The target is the bacterial protein archease.

Target sequence: MPFEYFEVTAEVGIRAWGSTLSEAFAEAARALFELMVDTRSVRPQKTLSLELSAESLEVLVADWLNRLILERDRTGCVFSEFHVAVTPHKQGFTLIGEICGEPLDRARHDPRIDVKAVTYNHLRVLQQPDRVQVECVLDI

Starting minibinder sequence: GRERRVAIIEYAARLAREQDRLAEKYKDDPEKQEIILEYQEKTYDLVEDSVAADDGSNDEDDIQAIKRQMDEYYQELLRRLEQ

All structures and effects on binding described here come from computation, and none has been measured.

The first mutant carries R5Y, in helix 1 of the binder, where the arginine forms a salt bridge with target E98 and a hydrogen bond with target T47. It ranks far lower than the starting design, which is retained. The mutant cannot be placed on the target with confidence, so its contacts are unknown. A likely explanation is that a neutral, rigid ring cannot replace a flexible cation paired with a carboxylate.

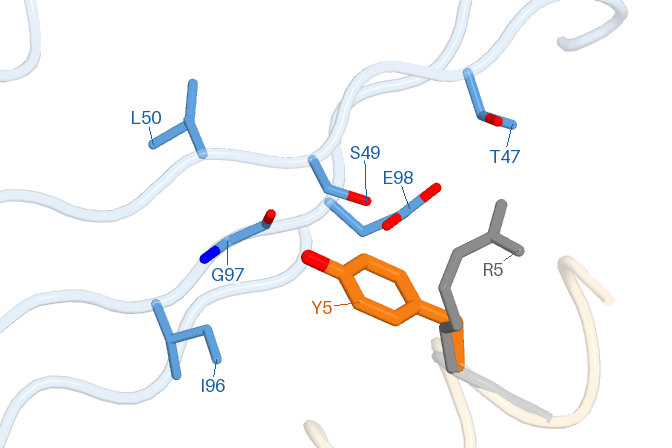
R5Y laid onto the starting pose, with the old side chain in gray, the new one in orange, and target residues, including T47 and E98, in blue. These views use one predicted model apiece and draw its polar contacts as dashes; the text follows the consensus of the predictions, so the two can differ.

Farther along helix 1, R17L replaces an arginine that hydrogen-bonds to target S19 and rests against target T20. The mutation is expected to reduce affinity and is dropped. Leucine still reaches T20, but its side chain has no hydrogen-bond donor, and the missing bond to this polar loop probably accounts for the difference.

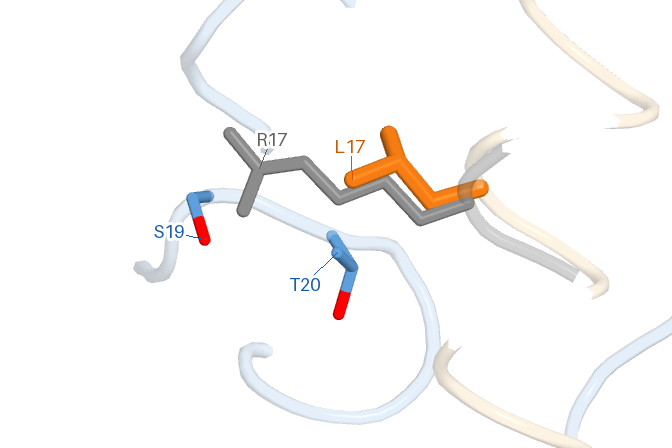
R17L beside target S19 and T20.

Binder R2 forms a salt bridge with target E81, donates a hydrogen bond to the backbone of target P44, and lies against P44, T47 and C100 of the target. With R2F, the design ranks worse than the start, and the mutation is set aside. No reliable binding arrangement emerges. Phenylalanine offers nonpolar surface but neither charge nor a donor, which suggests that packing alone is insufficient here.

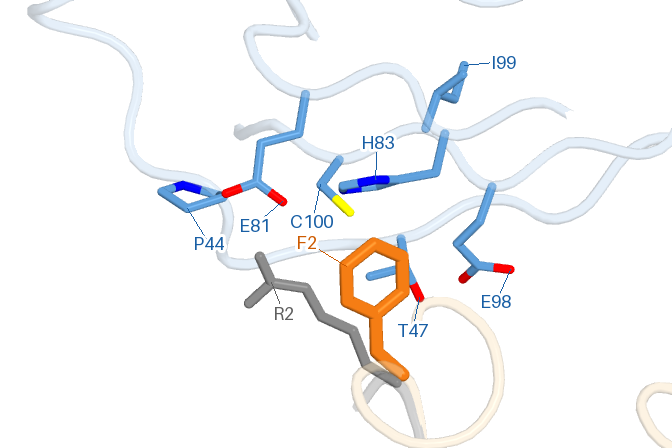
R2F laid onto the starting pose, near target P44, T47, E81 and C100.

In helix 2, E41K reverses the charge of a residue that touches target H89 and K90 and hydrogen-bonds to the K90 backbone. This mutant is predicted to bind far more weakly than the start, so glutamate stays. Its position on the target is uncertain. Lysine cannot accept a hydrogen bond as a carboxylate does, and it may also be repelled by the target's own lysine.

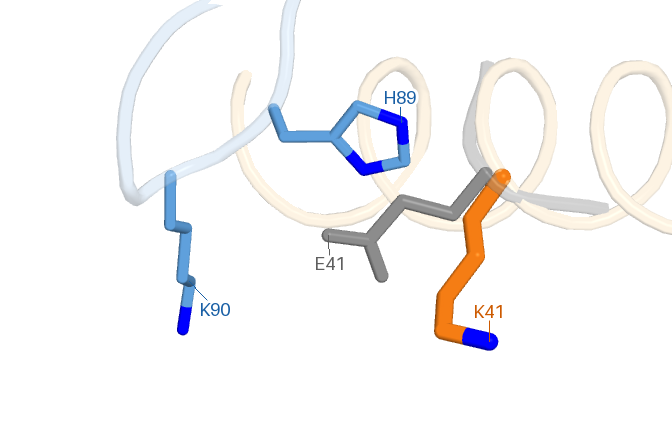
E41K with target H89 and K90.

One turn earlier in helix 2, L37D alters a leucine that sits against target P88. The result ranks far worse than the start and is discarded. The modelling yields no dependable complex. A proline ring is a good partner for a hydrocarbon side chain, whereas aspartate would presumably have to shed water there with little in return.

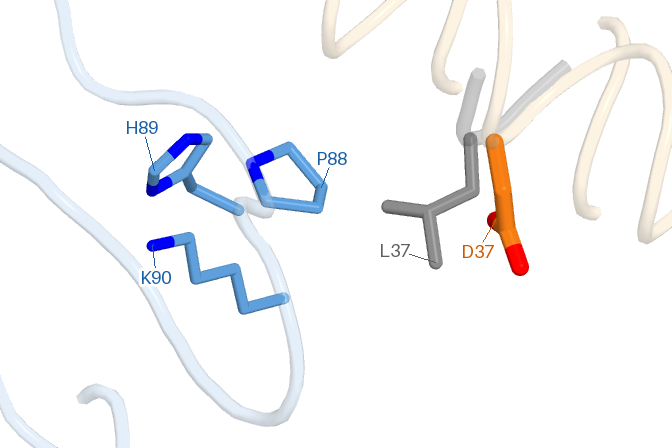
L37D next to target P88, H89 and K90.

R2K returns to the binder arginine that pairs with target E81 and contacts target P44, T47 and C100. This mutant ranks higher and becomes the best design so far. Lysine keeps the salt bridge, the hydrogen bond to the P44 backbone and the contacts with T47 and C100, although it no longer packs against P44. Elsewhere, binder D45 gains a hydrogen bond to target H89. Taken with R2F, the result suggests that the site favors a positively charged donor, but the contacts do not clearly show why lysine does better than arginine.

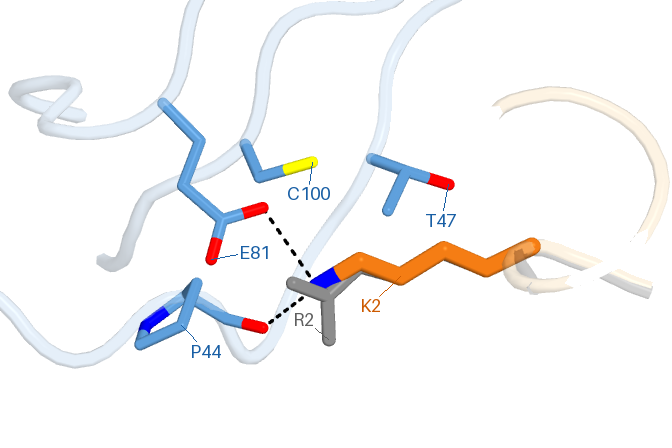
R2K among target P44, T47, E81 and C100.

Binder I9, in helix 1, lies on strand residues H83, V84 and G97 of the target. I9L exchanges it for its isomer and is expected to reduce affinity greatly, so isoleucine is retained. No well-defined pose is found. The two side chains have the same volume but branch at different carbons, so the fit against these strands probably depends on shape as well as hydrophobicity.

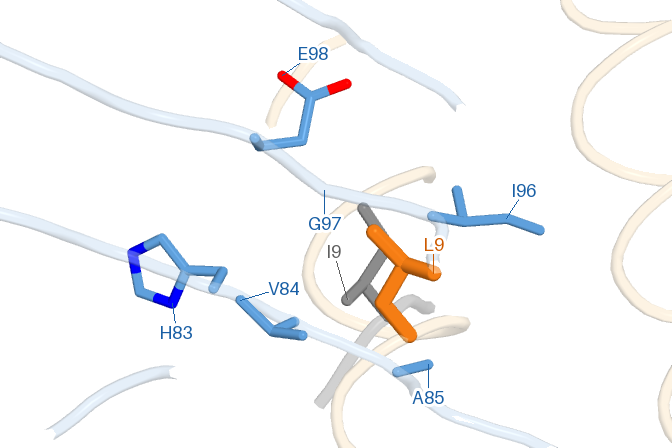
I9L with nearby target residues, including H83, V84 and G97.

Q40Y changes a helix 2 glutamine whose contact is with target P88. The mutant is predicted to bind far more tightly, and the best design so far now carries both R2K and Q40Y. Tyrosine covers target T87 as well as P88. Binder L37 also comes to touch target H89, while the hydrogen bond from binder D45 to that histidine disappears. Aromatic rings often pack well against proline, and the broader contact where the target strand runs into a loop is a plausible source of the gain.

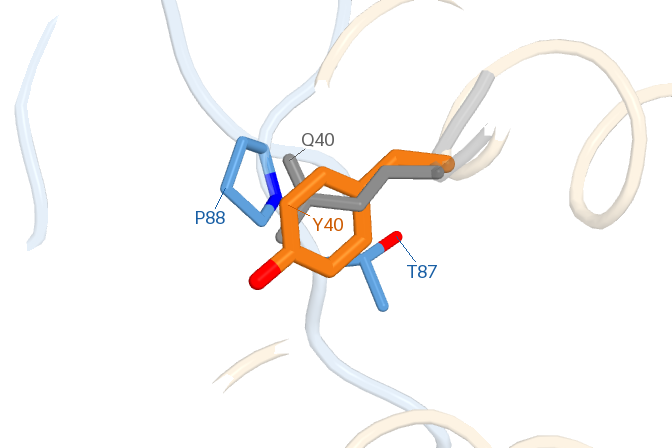
Q40Y beside target T87 and P88.

Farther down helix 2, binder E48 touches target E51, bringing like charges close together. The E48A mutant ranks better, and its alanine joins K2 and Y40 in the best design so far. The small side chain only grazes target E51 and I96. The benefit therefore seems to come from relief of electrostatic repulsion, an example of how removing a contact can help an interface.

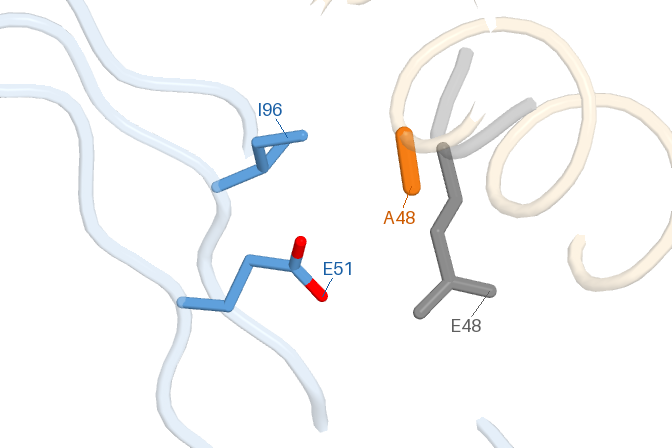
E48A with target E51 and I96.

Y40Q restores the original glutamine in place of the tyrosine that lies on target T87 and P88, this time with binder A48 present. A large reduction in affinity is expected, and the tyrosine is kept. Glutamine touches P88 but not T87. The exchange has now been made in both directions, and both results support the inference that the ring's wider coverage matters.

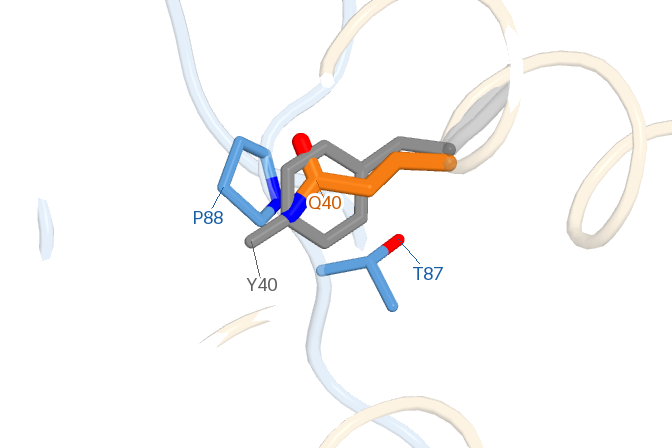
Y40Q next to target T87 and P88.

Q75E adds a negative charge to helix 3 of the binder, at a position with no persistent target contact. The ranking is essentially unchanged, and the mutation is not carried forward. Glutamate does not engage the target either, so its charge is probably too distant to matter.

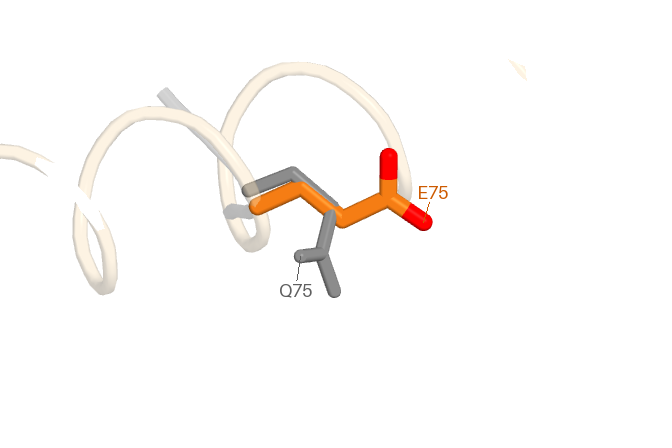
Q75E in the binder, with no target residue close enough to draw.

Binder Y26, late in helix 1, also lies away from the interface. With Y26H, the mutant ranks about level with the best design so far, which stays as it is. Histidine finds no target partner, and the smaller ring appears to be tolerated.

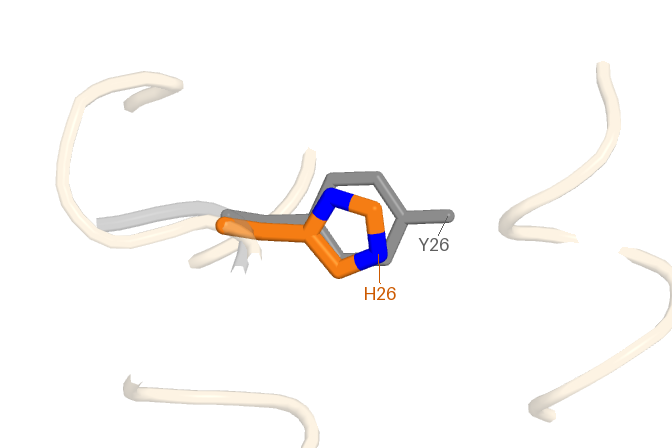
Y26H in the binder, with no target residue in view.

Y40I puts a branched aliphatic side chain where the binder's tyrosine meets target T87 and P88. It ranks far lower and is rejected. Isoleucine reaches only P88. In addition, binder L37 loses its packing against target H89 and binder E41 its packing against target K90, although binder I9 gains a contact with target I96. Since polar glutamine and nonpolar isoleucine both fall short, the advantage of tyrosine probably lies in its reach and flat face, which may also help seat its neighbors on the loop.

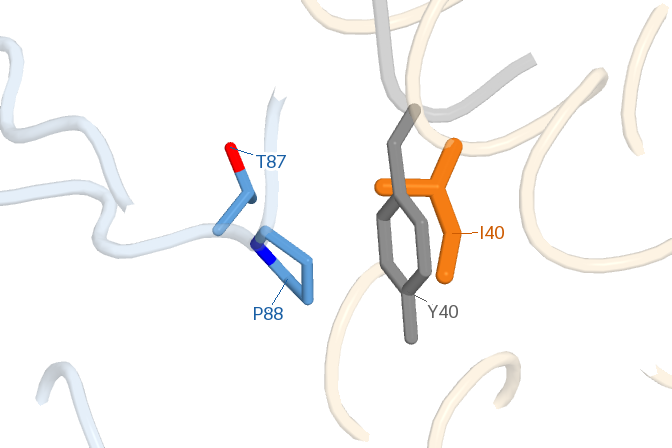
Y40I with target T87 and P88.

V47Y enlarges a helix 2 valine that rests on target I96. Weaker binding is predicted, and valine remains. The tyrosine keeps the I96 contact, and it also touches and hydrogen-bonds to target E98, but the contacts of helix 1 change. Binder R5 loses its hydrogen bond to target T47 and merely packs there, binder V6 parts from target E98, binder I9 trades target V84 for I96, and binder K2 gains packing against target P44. The bulky ring may be making its own interactions at the expense of better ones nearby.

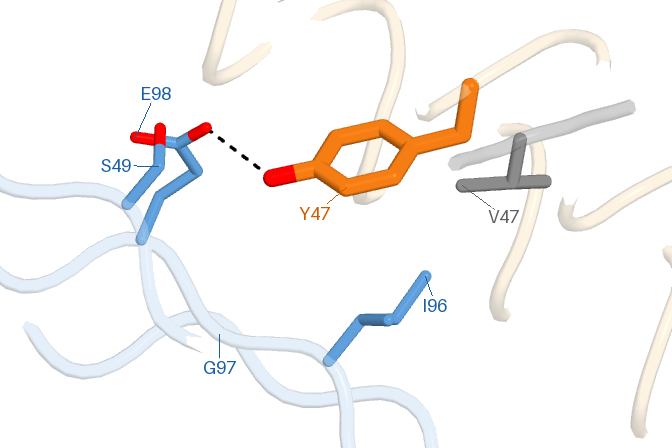
V47Y near target S49, I96, G97 and E98.

A48G removes the binder methyl group that lightly brushes target E51 and I96. This mutant ranks worse than the best design so far, so alanine is kept. Glycine makes similarly marginal contact, and the interface does not explain the result. A reasonable inference is that glycine, with its greater backbone freedom, destabilizes helix 2, whereas alanine supports the helix without the repulsion that glutamate brought.

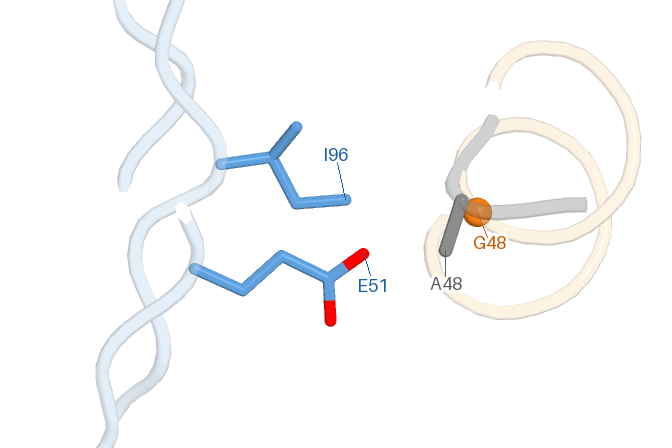
A48G beside target E51 and I96.

In helix 3, Y73F deletes the hydroxyl of a binder tyrosine that has no lasting contact with the target. Predicted affinity is about the same, and the mutation is not adopted. Phenylalanine likewise stays out of the interface, and it presumably preserves whatever packing the ring provides within the binder.

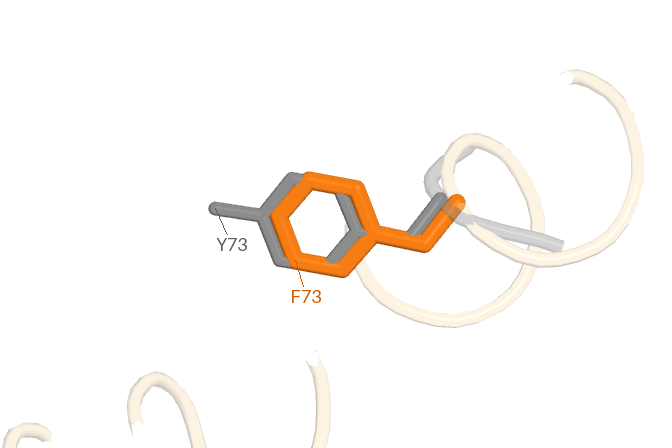
Y73F in the binder, with no target residue near enough to show.

Binder A13, in helix 1, sits against target A85. The A13F mutant ranks far worse, leaving alanine in place. No trustworthy docked structure is obtained. Contact between alanines implies a close approach of helix and strand, and a phenyl ring probably cannot fit without forcing them apart.

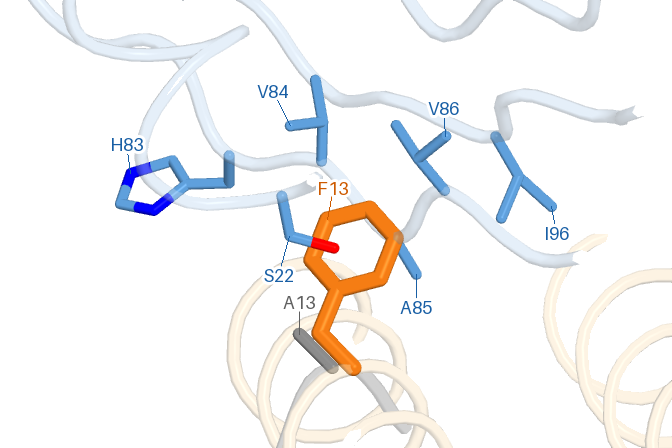
A13F laid onto the earlier design's pose, near target S22, H83, V84, A85 and V86.

R21L replaces a helix 1 arginine that makes no consistent contact with the target. The mutant ranks neither appreciably higher nor lower, and the arginine stays. Leucine also has no target partner. A salt bridge between binder R17 and target E23, present in the best design so far, is lost without evident cost, which suggests that this particular ion pair contributes little.

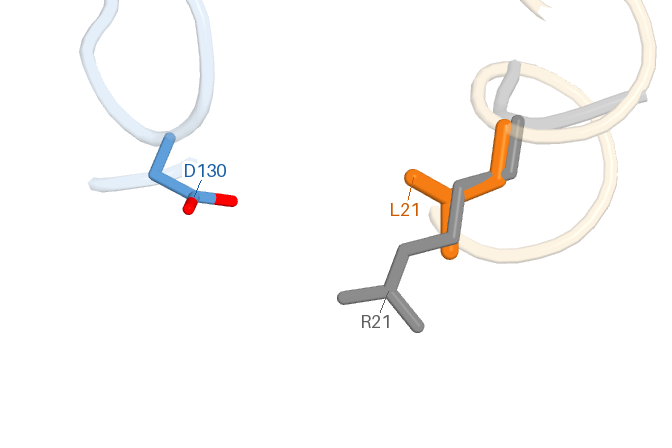
R21L with target D130.

E10R reverses the charge of a helix 1 glutamate that lies against target H83 and hydrogen-bonds to it. The mutation is expected to reduce affinity and is not kept. Arginine makes only glancing contact with the histidine, and the hydrogen bond is gone. The imidazole probably acts as a donor here, a role that a carboxylate complements and a guanidinium group does not.

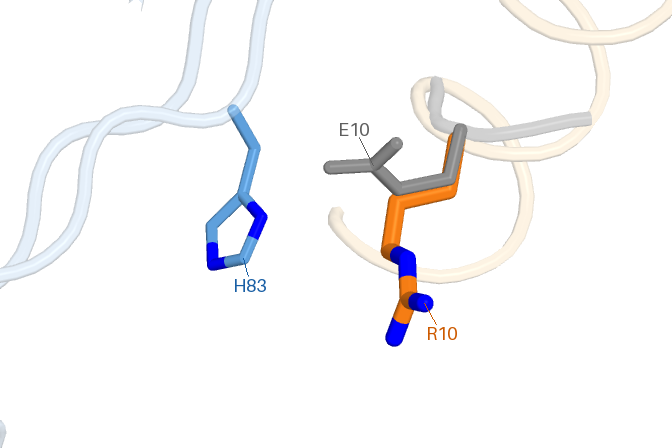
E10R next to target H83.

The best design overall combines R2K, Q40Y and E48A. It ranks far higher than the start, and its interface is predicted with confidence.

Final minibinder sequence: GKERRVAIIEYAARLAREQDRLAEKYKDDPEKQEIILEYYEKTYDLVADSVAADDGSNDEDDIQAIKRQMDEYYQELLRRLEQ

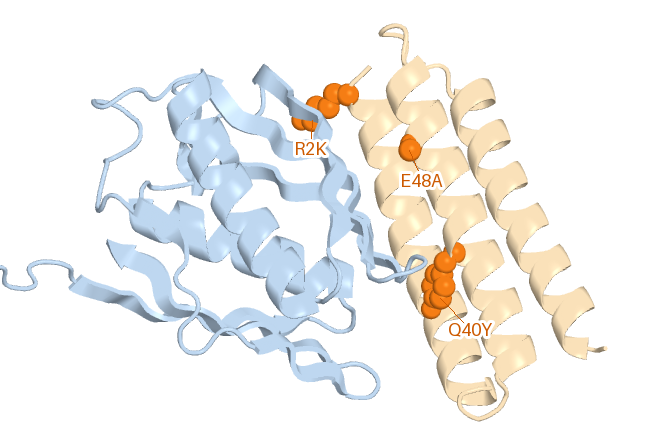
The whole final complex, with the target in pale blue, the binder in pale orange, and the side chains changed by R2K, Q40Y and E48A as orange spheres.

The predictions favor a binder that lays helices 1 and 2 across the strands of archease and the neighboring loop from target P88 to K90. On helix 1, they favor positively charged hydrogen-bond donors facing the target's acidic residues: lysine at binder position 2, ahead of arginine, for target E81 and the P44 backbone, and arginine at position 5 for target E98 and T47. The closely packed middle of this surface prefers isoleucine at binder position 9 and a side chain as small as alanine at 13. Glutamate at binder position 10 and arginine at 17 supply hydrogen bonds to target H83 and S19, respectively.

On helix 2, the largest predicted gain comes from tyrosine at binder position 40, spread over target T87 and P88. It is flanked by a nonpolar leucine at 37 and by a glutamate at 41 that bonds to the backbone of target K90. A compact valine suits binder position 47, and an uncharged, helix-forming alanine suits 48. Binder V6 and Y44 also belong to the modelled interface, but their preferences are untested, and the mutations tried at binder positions 21, 26, 73 and 75 make little difference.

The predictions argue against aromatic rings at binder positions 2, 5, 13 and 47, charge reversal at 10 and 41, a carboxylate facing target P88 or E51, and glycine at binder position 48. They also disfavor treating hydrophobic side chains as interchangeable: at binder positions 9 and 40, this target appears to select for a particular shape.